Target, a bacterial glyoxalase/fosfomycin resistance/dioxygenase domain-containing protein: MLKNLIPKIFYNKLHEGLDFFVRGLGFEVLYQDASLAVVARDGAKAYIVESPEYAAKDRPELAIETDDIDALFREIESRAAELLHPNCKTVSLRPWGAREFAVLDPTTVCVVFRQWPT

Starting minibinder, 85 residues: GLSKKQKKLLRKLMKEELRKLAEARKAAGDDNVGDEDEIDAAADAYAEDQSEENRKALEKAAKPLFFGKQFFKFIQVMLLKAEQQ

A model of the two together, with the target as the first chain:
Amino acid sequence: MLKNLIPKIFYNKLHEGLDFFVRGLGFEVLYQDASLAVVARDGAKAYIVESPEYAAKDRPELAIETDDIDALFREIESRAAELLHPNCKTVSLRPWGAREFAVLDPTTVCVVFRQWPT
Amino acid sequence: GLSKKQKKLLRKLMKEELRKLAEARKAAGDDNVGDEDEIDAAADAYAEDQSEENRKALEKAAKPLFFGKQFFKFIQVMLLKAEQQ
């Protein structure tokens, strides 16, 4: 039985990733040292790693599923509207049947939030 | 490749879905929907010939309607639907 998939997300400076995940997306820090942090919110967890070399490569896109995308959108809009992807003014229905919006940090790491119909 | 029937269906499906995305964005108060005539023309070209050049032209024209790497998912879904008919 697999339990979790926990991505590593690389940043040129650690504080850039903490600004995105903690300030922007409301994650909490479970562990932090000079070059690494573990952040989590509910069932979502990630490693934020300071590595200029890896941060210079393609920036990742993540998907996080949620059971209340409208509440999440309002929260993020209120907390950090500047992170909303420029093509996302609202939660929208996508051609594959889910409702989504996305956030984009200044380094172009992208997180798509998704809610499937019940 | 796709049959003529599948290409006609692909064209119809893509244009319908791209139109829905643009209309939903306008209804939400966002007029940044791209150039709808350019999008329609690029969709027609891609439906006729699924070359890398035509895919890139459609992706560029329709970019305002997608975020992240959703364009690739859109294409995969449209092709799957057209191939199932």

The site centred on the target's His85 to Trp96 stretch, mostly loop, and on strand residues including Glu100, Phe101, Ala102 and Val112. The binder met it with helix 1 and with the segment running from the end of helix 3 through a loop into helix 4. Nothing here was measured: the structures were modelled, and every effect on binding was judged from a structure predictor's assessment of the interface. Each candidate was made from, and compared with, the best design so far, called the template.

The first candidate carried Gln70→Glu in helix 4, and predicted affinity fell. The glutamine had hydrogen-bonded to the target's Arg94 and Glu100 while resting against Trp96. Glutamate has nearly the same shape, but its side chain cannot donate a hydrogen bond and would probably be repelled by Glu100. The candidate could not be placed reliably on the target.

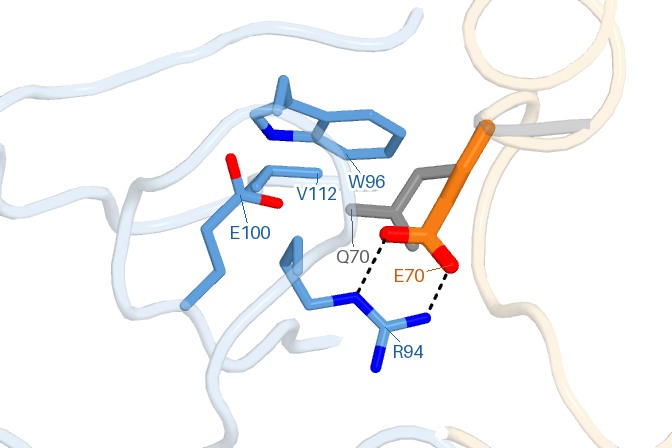
Gln70→Glu, with the old side chain in gray, the new one in orange, and target residues Arg94, Trp96, Glu100 and Val112 in blue. In every panel, a dashed line is a polar contact in that particular model; the text counts only contacts that most of the models share.

With Phe67→Tyr and Phe74→Tyr together, computed binding went down sharply. Phe67, in the binder's loop, had nestled among target residues His85, Cys88, Arg94, Glu100, Phe101, Ala102 and Val112, while Phe74 in helix 4 lay against the target's Pro95. The pocket around Phe67 may have had no room for a hydroxyl, but the new pose was uncertain and either change could have been responsible.

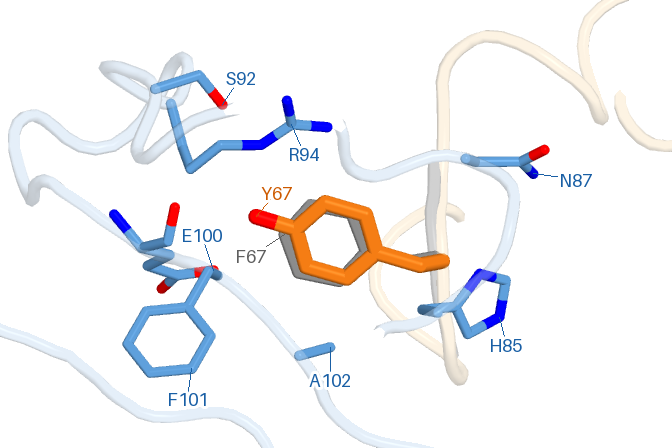
Phe67→Tyr among target residues His85, Asn87, Ser92, Arg94, Glu100, Phe101 and Ala102.

Pro64→Ala, near the end of helix 3, ranked about the same and was not kept. Alanine, like proline, only grazed the target's Asn87, suggesting that the ring itself was dispensable. The binder's Glu17 and Val77 picked up contacts with the target's Pro95 and Trp96, respectively, to no evident benefit.

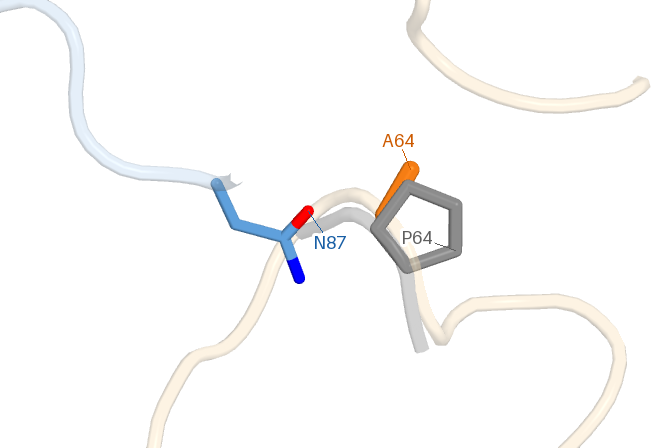
Pro64→Ala beside the target's Asn87.

Phe67→Pro was predicted to diminish binding greatly. No dependable pose emerged. Proline would leave most of the phenylalanine's pocket empty and restrict the loop's backbone, and either effect could have accounted for the loss.

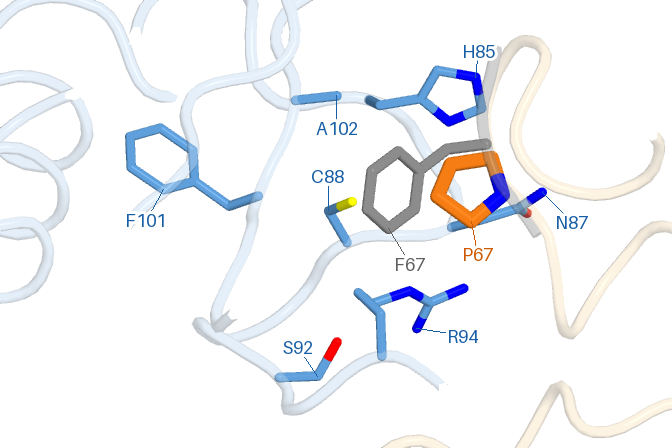
Phe67→Pro laid onto the template's pose, with target residues His85, Asn87, Cys88, Ser92, Arg94, Phe101 and Ala102.

Lys63→Arg in helix 3 left predicted affinity essentially unchanged, so the template stayed as it was. Both residues hydrogen-bonded to the target's Asn87 through their own backbone, which probably explains why swapping one positive side chain for another mattered little. The binder's Glu17 again came to rest on the target's Pro95.

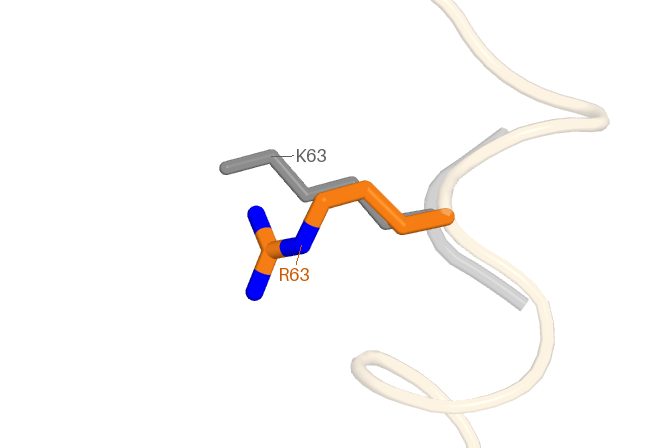
Lys63→Arg, with no target residue near enough to be drawn.

Ala24→Gln in helix 1 ranked far better and became the template. Alanine had made no consistent contact with the target. The longer glutamine lay against the target's strand residues Ser92 and Leu93 and hydrogen-bonded to the Leu93 backbone, apparently giving helix 1 an extra anchor. The contact between binder Glu17 and target Pro95 appeared too, but it had also turned up in candidates that ranked no better, making it the less likely cause.

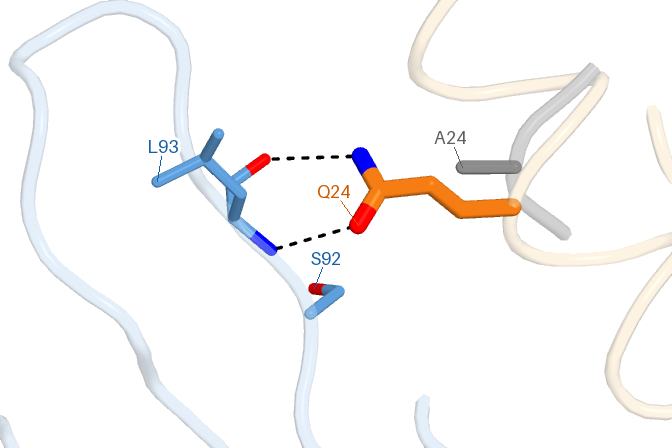
Ala24→Gln beside the target's Ser92 and Leu93.

Gln24→Trp was paired with Lys73→Ile, and predicted affinity decreased steeply. Tryptophan replaced the glutamine that had bonded to the target's Leu93 with a much bulkier ring. Lys73, in helix 4, had leaned on the target's Trp96 close to the like-charged Arg114. Isoleucine would remove that repulsion but might pack less well. Without a trustworthy pose, neither the new contacts nor the share of each change could be established.

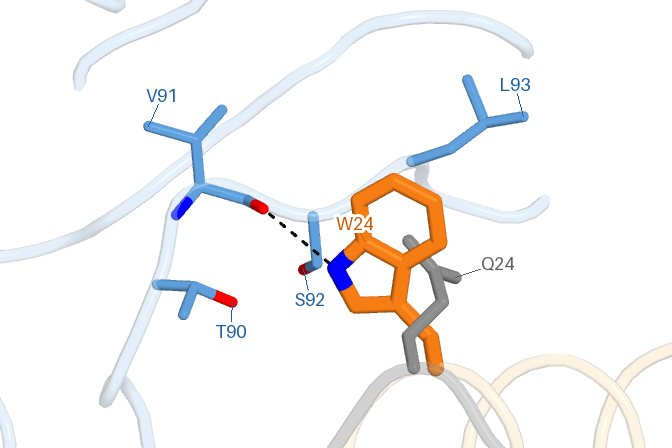
Gln24→Trp with target residues Thr90, Val91, Ser92 and Leu93.

After Pro64→Gly, computed binding went far down. Proline's glancing contact with the target's Asn87 did not explain this, and the candidate had no well-defined placement. Since alanine had been tolerated here, glycine's flexibility may have loosened the end of helix 3 and the loop beyond it.

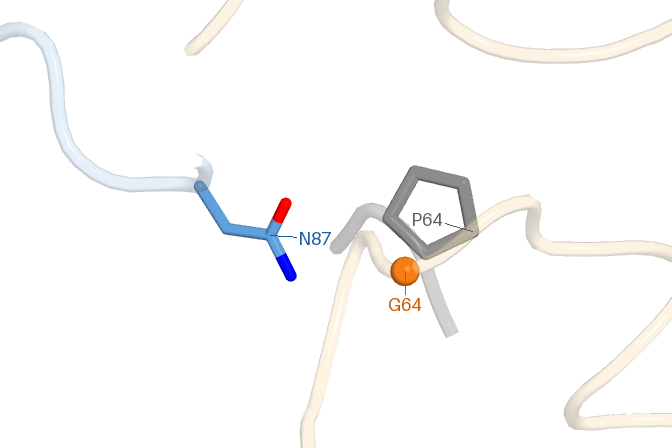
Pro64→Gly laid onto the template's pose, near the target's Asn87.

The candidate with Lys69→Glu, in the loop before helix 4, ranked far worse. Its backbone hydrogen bond to the target's Glu61 survived, and the binder's Phe67 even regained a contact with the target's Cys88 that this template lacked. The likely cost was electrostatic, since a negative side chain had replaced a positive one near the acidic Glu61.

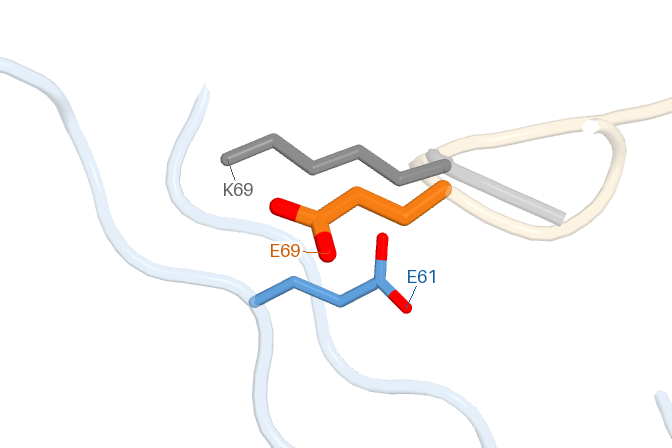
Lys69→Glu beside the target's Glu61.

Glu17→Ile and Arg25→Asn, both in helix 1, together caused a large fall in predicted affinity. In the template, Glu17 had touched the target's Pro95 and Arg25 had lain against its Asn87. The shorter replacements may have failed to reach these loop residues, though the pose was too uncertain to tell and neither change was tried alone.

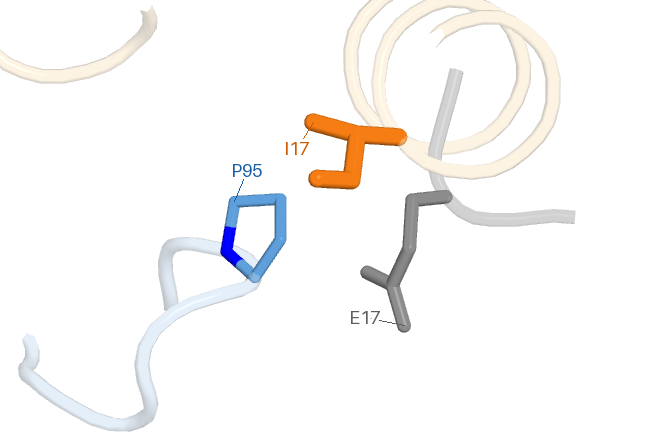
Glu17→Ile beside the target's Pro95.

Phe66→His, in the binder's loop, was predicted to diminish binding severely. Phe66 had bonded to the target's Asn87 through its backbone, as histidine also could, so the contacts offered no explanation. The phenyl ring may have helped hold the loop in shape, but there was no reliable model of the new complex to confirm it.

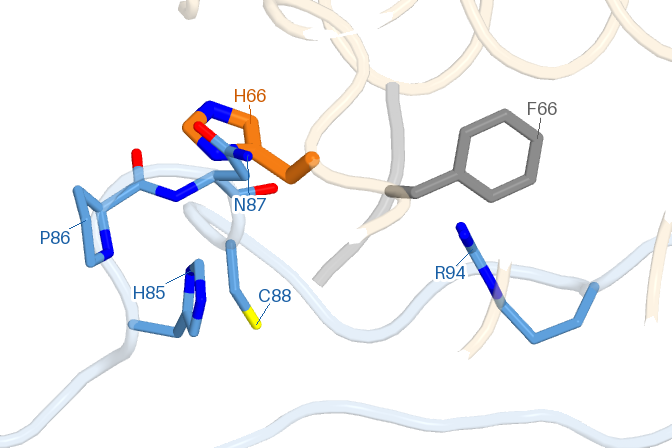
Phe66→His laid onto the template's pose, with target residues His85, Pro86, Asn87, Cys88 and Arg94.

Combining Glu17→Phe with Gln70→Phe sent computed binding sharply down. The binder's position on the target was unresolved. A phenyl ring at 70 could not reproduce glutamine's hydrogen bonds to the target's Arg94 and Glu100, a plausible cause, although added bulk at 17, next to the target's Pro95, may also have contributed.

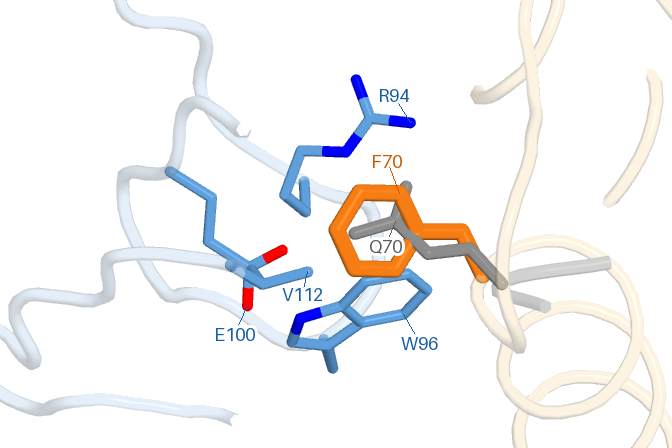
Gln70→Phe laid onto the template's pose, with target residues Arg94, Trp96, Glu100 and Val112.

With Arg25→Lys and Lys69→Arg, predicted affinity rose, and both changes joined Gln24 in the template. Lys25 hydrogen-bonded to the backbone of the target's Asn87, a residue that Arg25 had merely rested against in the previous template. Arg69 preserved both the backbone bond to the target's Glu61 and the positive charge near it. The binder's Phe67 also touched the target's Cys88 again, as it had with Lys69→Glu. The gain could not be assigned to either change alone.

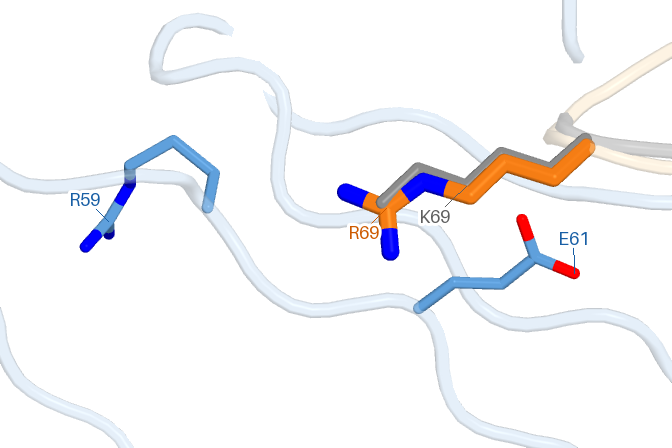
Lys69→Arg with the target's Arg59 and Glu61.

Phe66→Ser with Lys73→Tyr ranked far worse. Serine could in principle keep the backbone bond to the target's Asn87, but it removed a ring that may have supported the loop. Tyrosine put a bulky side chain by the target's Trp96 and Arg114. No convincing pose was found, and the two effects could not be separated.

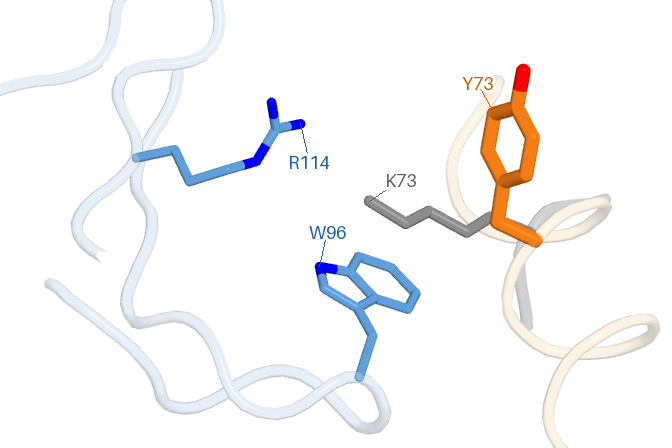
Lys73→Tyr laid onto the template's pose, with the target's Trp96 and Arg114.

Predicted affinity fell a long way with Pro64→Tyr and Phe67→Leu. Tyr64 still only brushed the target's Asn87, while Leu67 gave up the pocket contacts and just skimmed Arg94 and Trp96. The binder shifted: its Phe66 settled against the target's His85, Asn87 and Cys88, its Glu17 left Pro95, and its Gln24 no longer lay against Ser92 and Leu93. Loss of the aromatic anchor at 67 would fit this movement, though Tyr64 may have played a part.

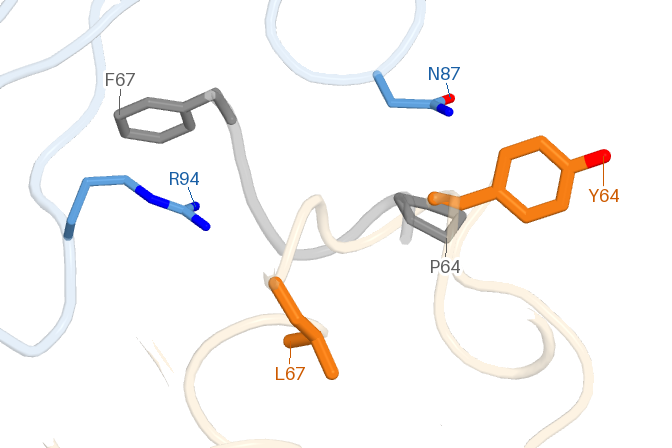
Phe67→Leu and Pro64→Tyr, with the template laid onto the candidate's pose, near the target's Asn87 and Arg94.

For Leu21→Ala with Lys73→Phe, computed binding went down heavily. Leu21 in helix 1 had pressed against the target's Pro95, which alanine would probably not reach. Phenylalanine at 73 removed the positive charge near the target's Arg114, but any benefit was outweighed. The pose was again doubtful, and the effect of each change remained unknown.

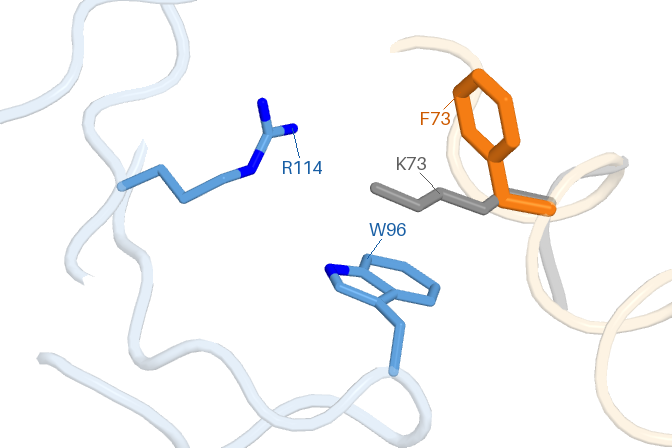
Lys73→Phe with the target's Trp96 and Arg114.

The best design overall carried Ala24→Gln, Arg25→Lys and Lys69→Arg. It ranked far better than the start, and its interface was predicted with confidence.

Final sequence: GLSKKQKKLLRKLMKEELRKLAEQKKAAGDDNVGDEDEIDAAADAYAEDQSEENRKALEKAAKPLFFGRQFFKFIQVMLLKAEQQ

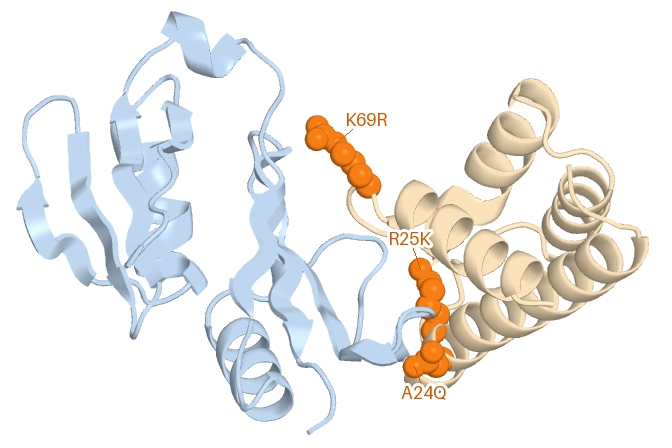
The whole final complex, with the target in pale blue, the binder in pale orange, and the side chains that differ from the start as orange spheres.

Against this target, the predictions favored a binder with phenylalanine at 67, filling the pocket between the target's His85 loop and its strands, and glutamine at 70, bonding to Arg94 and Glu100. They also favored a glutamine at binder position 24 to reach the backbone of the target's Leu93. Lysine at 25 and arginine at 69 were favored as a pair, the first bonding to the target's Asn87 and the second keeping a positive charge near Glu61. The binder's Glu17, Leu21 and Phe74 covered the target's Pro95, and its Lys73 lay on Trp96, though none of these was varied alone. Arginine at 63 and alanine at 64 were tolerated.

The predictions disfavored glutamate at 69 or 70, near the target's own glutamates, and glycine at 64. Every candidate that replaced Phe66 or Phe67 ranked far worse, even with another aromatic residue, as did every pair that included a hydrophobic or aromatic replacement for Lys73.